The target was ATP synthase subunit F from Clostridia, or possibly one domain of it. The site comprised helical surface, strands and loops, and the binder was a nanobody (VHH).

Target sequence: MKSFLISDNIDTLIGMRLSGVDGVICQTREEVLKTIEEKIKDVSIGVIVVTDIIKNMATTEIMEYKIKLDKTLIVEIPSINSKYEKNYITKYIRDSIGVKF

Starting nanobody: QVQLQESGGGLVQAGGSLRLSCAASAALSRNYIMGWYRQAPGKERAAAAAATYGGSYPAADSVKGRFTISRDNAKNTVYLQMNSLKPEDTAVYYCAAWNIYRPYRDYWGQGTQVTVSS

Every structure and binding outcome came from computation, not measurement. Numbering is sequential along each chain rather than following an antibody scheme.

In the starting design, CDR3 residue I100 lay against target I10, L13 and I25 and formed a backbone-to-backbone hydrogen bond with I25. Binder I33, A47 and P58 together covered target I10, I14 and L18, while binder Y37, W98 and D106 engaged target R17. Each variant was built on the current lead, initially this design, and only improvements were carried forward.

## Variant 1

The I33D, Y101F, P103L variant was predicted to bind more weakly than the current lead. Previously, I33 in CDR1 had contacted target I10 and I14, Y101 target I25 and Q27, and P103 target F4, V24 and K39. The variant could not be placed reliably. Aspartate may have been poorly suited to a hydrophobic patch, but its effect was not isolated.

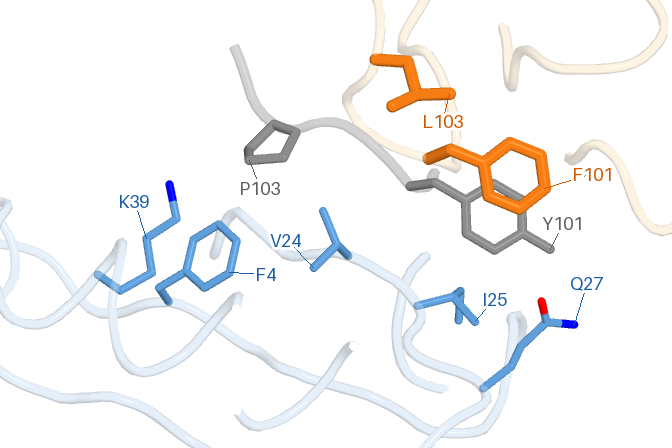
Y101F and P103L overlaid on the earlier pose, with old side chains gray, new ones orange, and target F4, V24, I25, Q27 and K39 blue. These views use one predicted model apiece and draw its polar contacts as dashes; only those that persist from model to model count as bonds in the text.

## Variant 2

P103D made the nanobody bind far better in the prediction, and this variant became the current lead. The CDR3 proline had rested against target F4, V24 and K39. Aspartate kept the F4 contact and formed a salt bridge with K39, suggesting that a polar partner for this lysine was worth more than the packing given up.

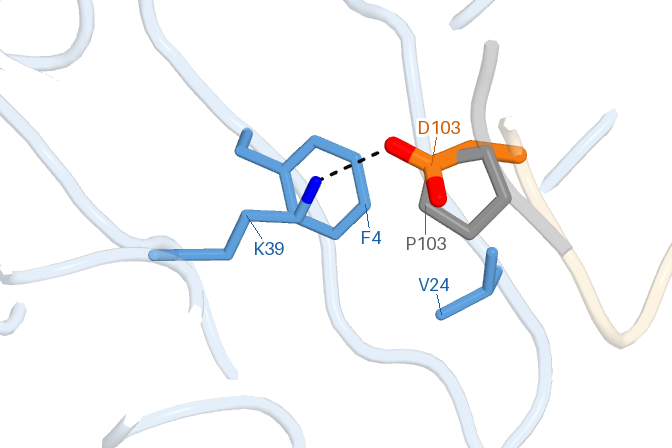
P103D beside target F4, V24 and K39.

## Variant 3

The expected effect of I33F, P58Y and Y101V on affinity was strongly detrimental. I33 and CDR2 residue P58 had covered target I10, I14 and L18, and Y101 had contacted target I25 and hydrogen-bonded to Q27. No dependable pose emerged, so crowding by the new aromatic rings remained only a possibility.

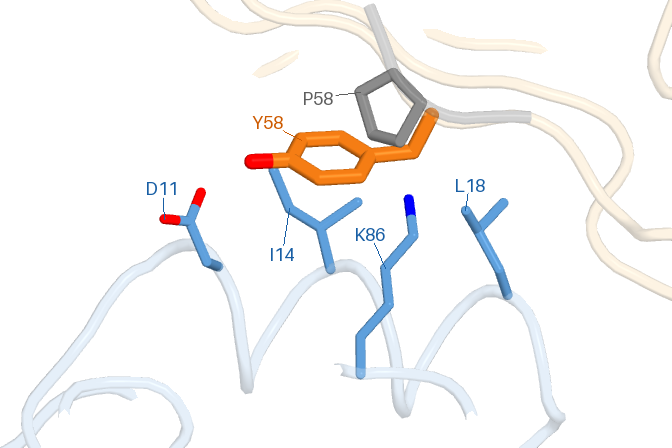
P58Y overlaid on the earlier pose, near target D11, I14, L18 and K86.

## Variant 4

P58G and Y104G were introduced together. Predicted binding improved, and both were retained. P58 had packed against target I14 and L18, whereas glycine only grazed L18; position 104 had no persistent contact before or after. The contacts did not explain the gain, although glycine may have let either loop settle more favorably.

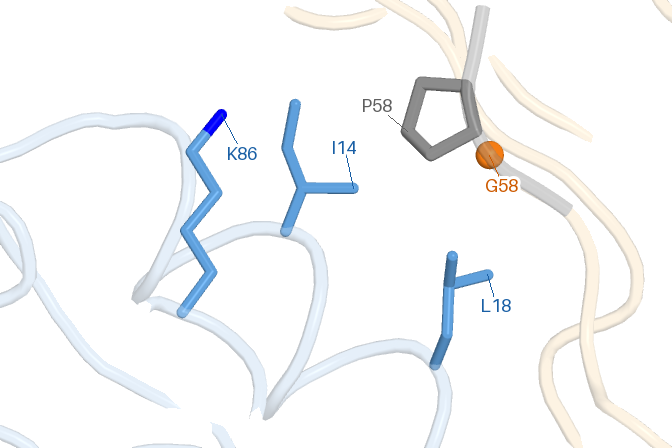
P58G beside target I14, L18 and K86.

## Variant 5

Against the current lead, the Y101F variant was computed to bind more weakly. Phenylalanine preserved packing with target I25 and Q27 and added I93. Elsewhere, binder T52 left target I10 and I14, and binder R30 and T52 reached target residues 96–98. Removing the hydroxyl may therefore have favored a different, poorer arrangement.

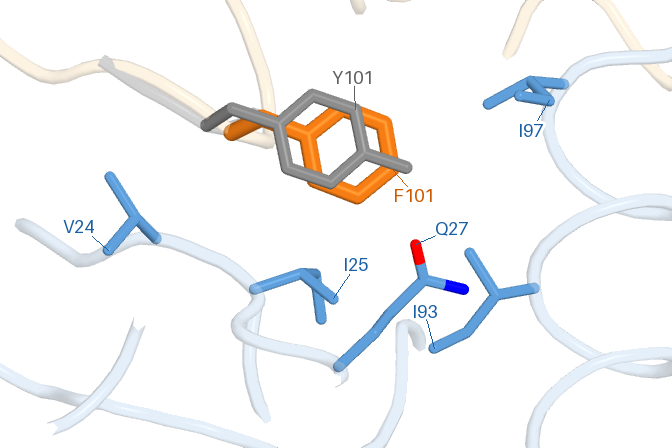
Y101F near target I25, Q27 and I93, with the old binder overlaid on the new pose.

## Variant 6

Y101N made the modelled binding far worse. Asparagine hydrogen-bonded to the backbone of target I25 but lost the tyrosine's packing against I25 and Q27. Binder D103 also approached the like-charged target D22, while binder D106 gained a salt bridge with target R17. The new polar contacts apparently could not replace the ring.

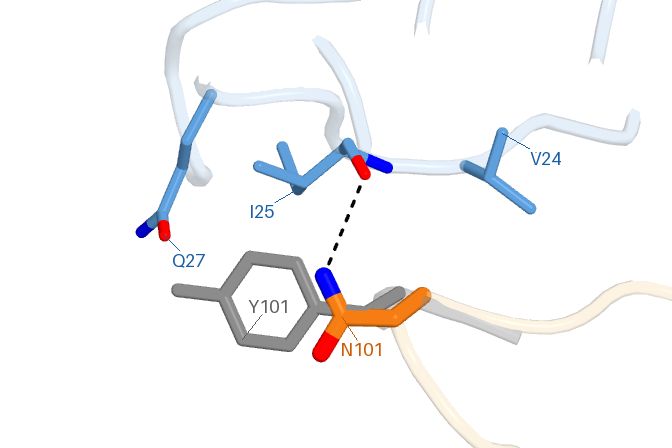
Y101N beside target V24, I25 and Q27.

## Variant 7

The predicted effect of D103P, G104Y and D106Y was strongly detrimental. Restoring proline removed the carboxylate that had paired with target K39, while G104 and D106 had lacked stable contacts. The missing salt bridge was a plausible cause, but the variant's placement was uncertain and the other substitutions may have contributed.

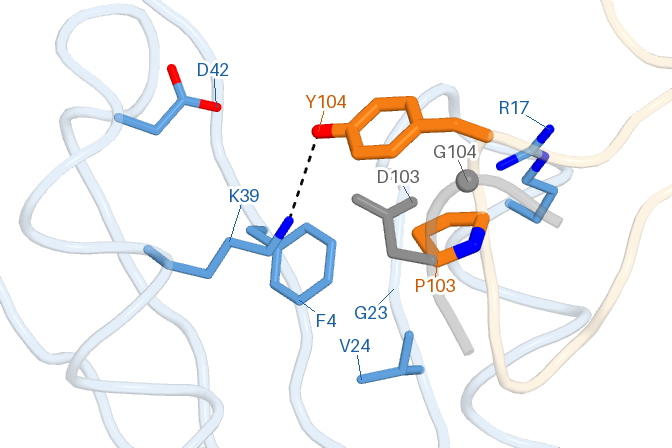
D103P and G104Y near target F4, R17, V24 and K39.

## Variant 8

T52S was made in CDR2. The computed outcome was an improvement, and serine was carried forward. Threonine had contacted target I10 and I14; serine kept only I10, while binder S56 gained a hydrogen bond to target D11. Losing the methyl group may have allowed the loop to approach this aspartate.

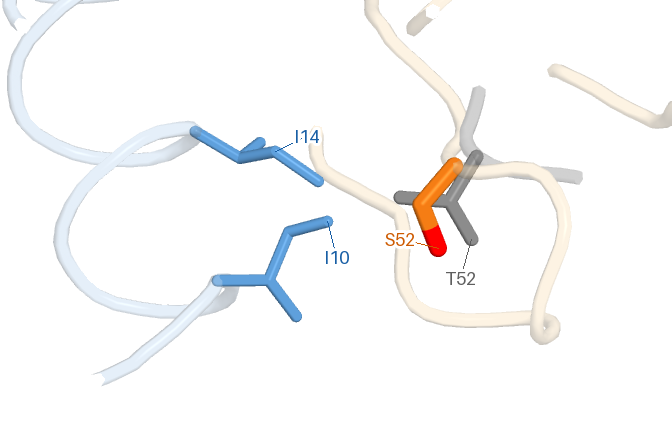
T52S beside target I10 and I14.

## Variant 9

The S52D, A59I, Y101N variant was predicted to bind much more weakly than the current lead. S52 had rested on target I10, A59 had grazed target L18, and Y101 had engaged target I25 and Q27. New contacts could not be assigned with confidence. Y101N had been damaging alone and probably contributed here.

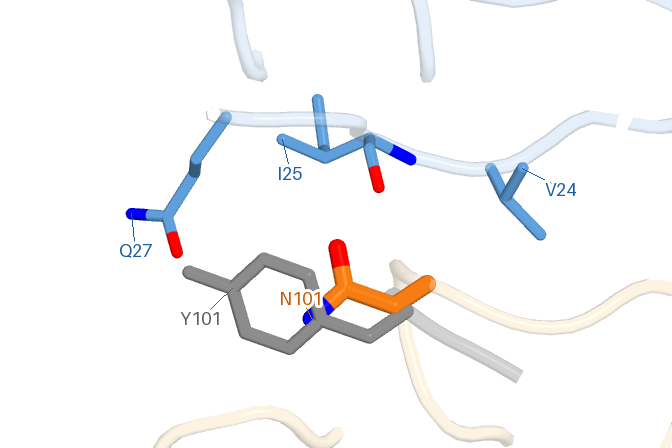
Y101N overlaid on the earlier pose, near target V24, I25 and Q27.

## Variant 10

R105Y left predicted binding about the same and was not retained. Neither arginine nor tyrosine at this CDR3 position held a lasting contact with the target, which probably explained why exchanging a charge for a ring mattered so little.

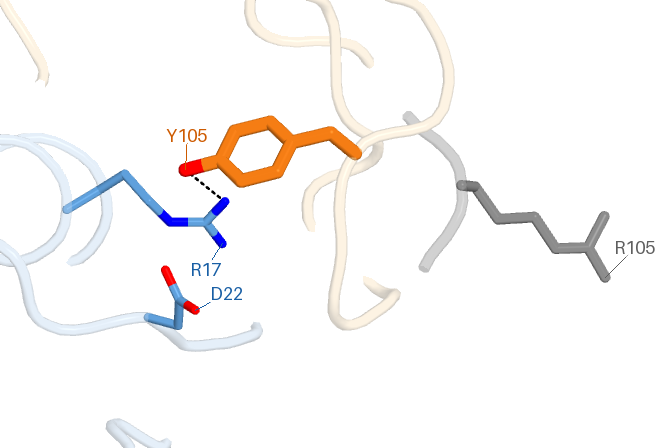
R105Y near target R17 and D22, with the old binder overlaid on the new pose.

## Variant 11

The expected effect of Y101G on affinity was detrimental. Tyrosine's packing and its hydrogen bond to target Q27 gave way to glancing contact with target V24 and I25. Binder D103 also lost target F4 and K39, while binder R102 reached target E31, K34 and T35. The tyrosine thus seemed to help position the neighboring CDR3 residues.

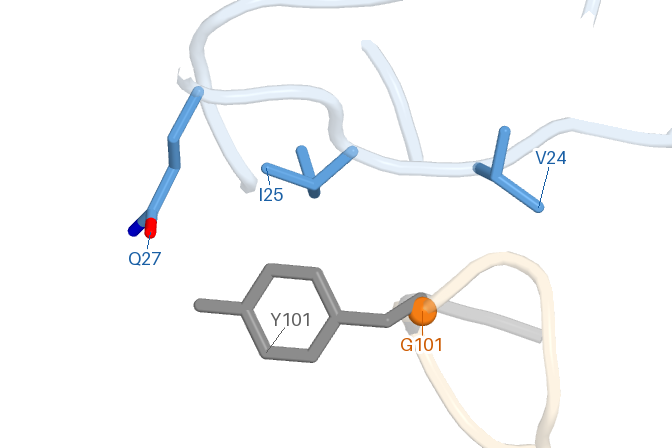
Y101G beside target V24, I25 and Q27.

## Variant 12

A50V, G58F and Y101I were combined, and predicted binding declined sharply. A50 and G58 had lightly touched target I14 and L18, and Y101 had engaged target I25 and Q27. Without a reliable pose, possible crowding in CDR2 could not be separated from loss of the tyrosine.

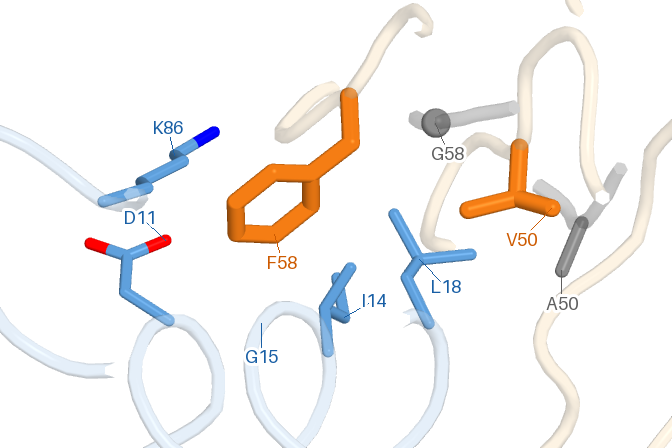
G58F and A50V near target D11, I14, G15 and L18.

## Variant 13

The W98E variant was computed to bind about as well as the current lead, so tryptophan stayed. Its packing against target R17 was replaced by a salt bridge, while binder Y37 lost its hydrogen bond to that arginine. Binder R105 paired with target D22 but also approached the positive charge of R17. These gains and losses may have cancelled.

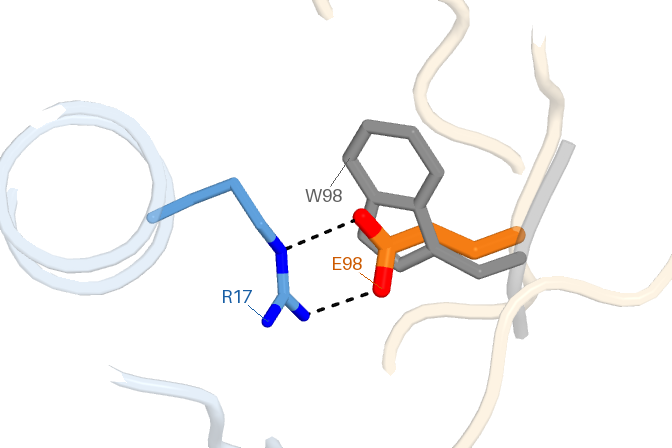
W98E beside target R17.

## Variant 14

Y53F, D103S and R105Y together made the modelled binding better, and all were retained. D103 had contacted target F4 and K39 but lay near the negative charge of target D22. Serine gave up F4, hydrogen-bonded to K39 and avoided that repulsion. Position 53 remained without stable contacts, and Y105 only brushed target R17.

The backbones of binder R102 and G104 gained hydrogen bonds to target R17 as binder Y37 lost its own. Binder W98 added target L13, while binder I33 and S52 left target I10. Relief of repulsion and a reseated CDR3 were plausible explanations, but no single substitution could be credited.

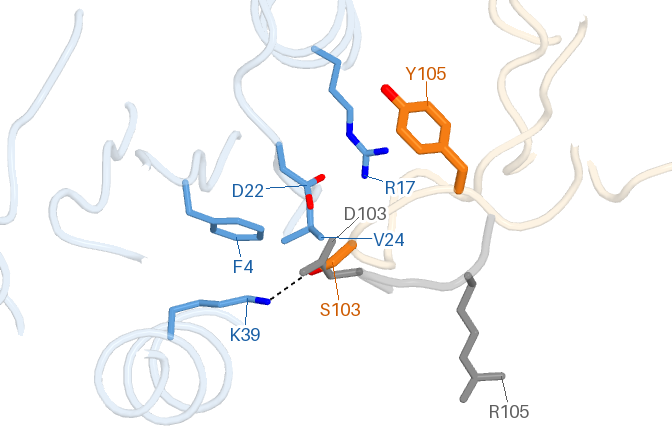
D103S and R105Y near target F4, R17, D22 and K39.

## Variant 15

The predicted effect of S56R, Y101E and G104H was strongly detrimental. R56 replaced a hydrogen bond to target D11 with a salt bridge and packed against target I10. However, E101 lost the tyrosine's hold on target I25 and Q27, and H104 lost glycine's backbone hydrogen bonds to target R17 and D22. These losses apparently outweighed the new charge pair.

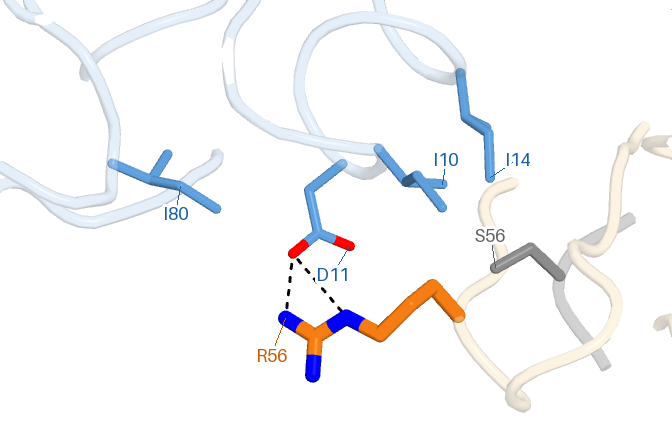
S56R beside target I10, D11, I14 and I80.

## Variant 16

G58L, I100L and Y105R were introduced, and computed binding fell steeply. L58 made fuller contact with target I14 and L18 and reached K86, L100 reproduced the isoleucine's contacts, and R105 lost a light touch on target R17. Hydrogen bonds from binder Y101 to target Q27 and from the binder R102 and G104 backbones to target R17 disappeared, which may have cost more than the added packing returned.

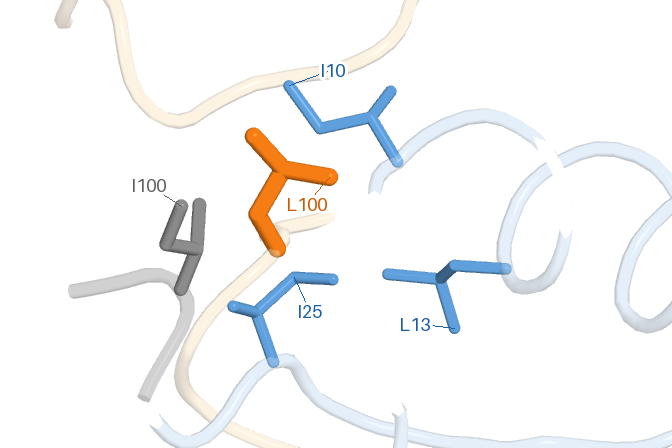
I100L beside target I10, L13 and I25.

## Variant 17

Relative to the current lead, the A59G, R102Y, Y105Q variant was predicted to bind much more weakly. Position 59 still grazed target L18, but positions 102 and 105 lost contact with target R17. Binder G104 also lost its backbone hydrogen bonds to target R17 and D22. A new salt bridge from binder D106 to R17 apparently did not compensate for this network.

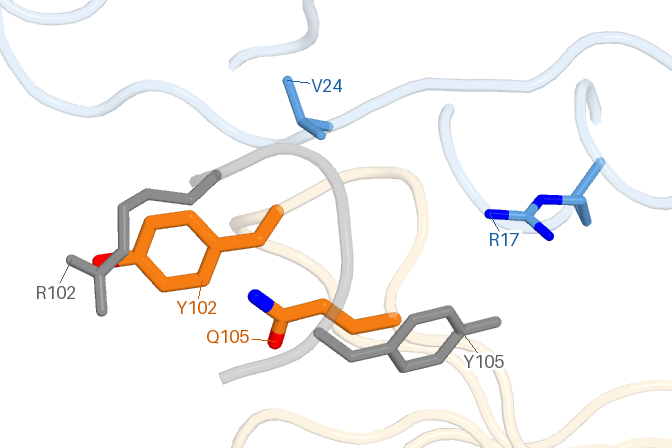
R102Y and Y105Q near target R17 and V24.

## Variant 18

A59L made no appreciable difference to predicted binding and was not kept. Leucine, like alanine, only skimmed target L18, so the larger CDR2 side chain seemed to add no useful packing.

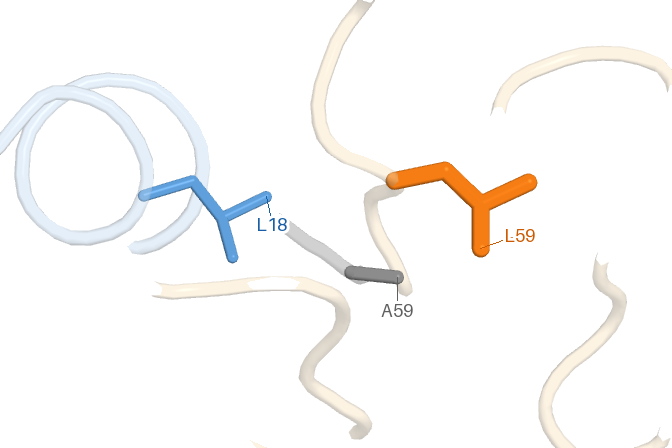
A59L beside target L18.

## Variant 19

For I33T, essentially no effect on affinity was expected, and isoleucine was kept. Its packing against target I14 gave way to a faint contact with target I10, while binder S52 regained I10, perhaps offsetting the loss.

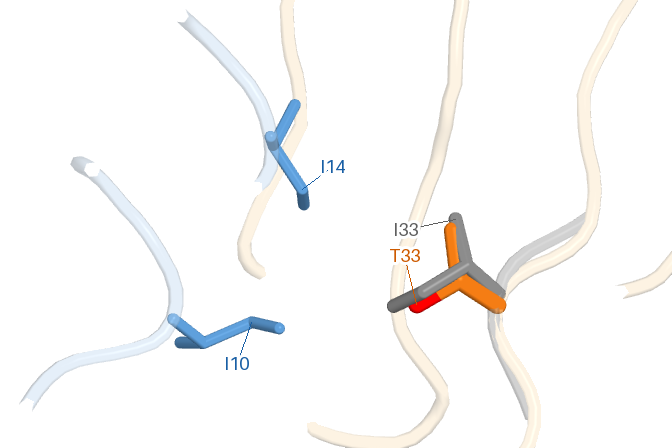
I33T beside target I10 and I14.

## Final design and target preferences

The best design was variant 14, which carried T52S, Y53F, P58G, P103S, Y104G and R105Y relative to the start. It was predicted to bind far better than the starting nanobody, through a confidently modelled interface.

Final nanobody: QVQLQESGGGLVQAGGSLRLSCAASAALSRNYIMGWYRQAPGKERAAAAAASFGGSYGAADSVKGRFTISRDNAKNTVYLQMNSLKPEDTAVYYCAAWNIYRSGYDYWGQGTQVTVSS

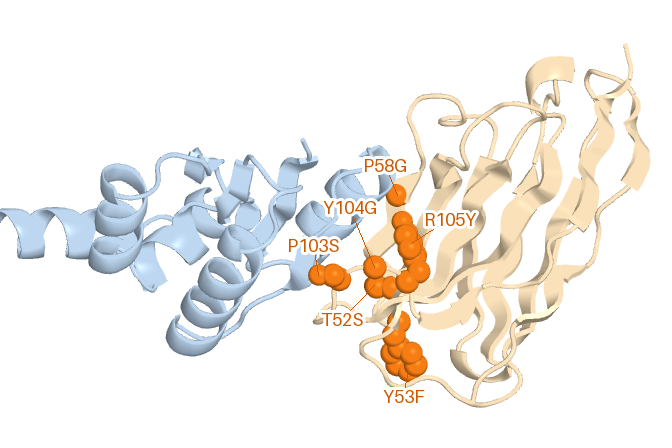
The final complex, with the target pale blue, the binder pale orange and side chains differing from the start as orange spheres.

The predictions favored an interface carried by CDR3. Hydrophobic I100 lay against target I10, L13 and I25 and paired with the I25 backbone. Position 101 favored tyrosine against target I25 and Q27, since phenylalanine, asparagine and glycine each did worse alone. Position 103 favored a small polar partner for target K39. Target R17 was met by binder W98, where glutamate was also tolerated, and by the backbones of binder R102 and G104. Variants that lost those backbone bonds fared far worse, although each carried several substitutions.

Outside CDR3, binder I33, A47 and A50 supplied hydrophobic cover for target I14 and L18, binder S56 hydrogen-bonded to target D11, and serine was preferred to threonine at binder position 52. The predictions argued against replacing Y101, disturbing the CDR3 backbone contacts and, on the weaker evidence of combined substitutions, placing a bulky side chain at position 58.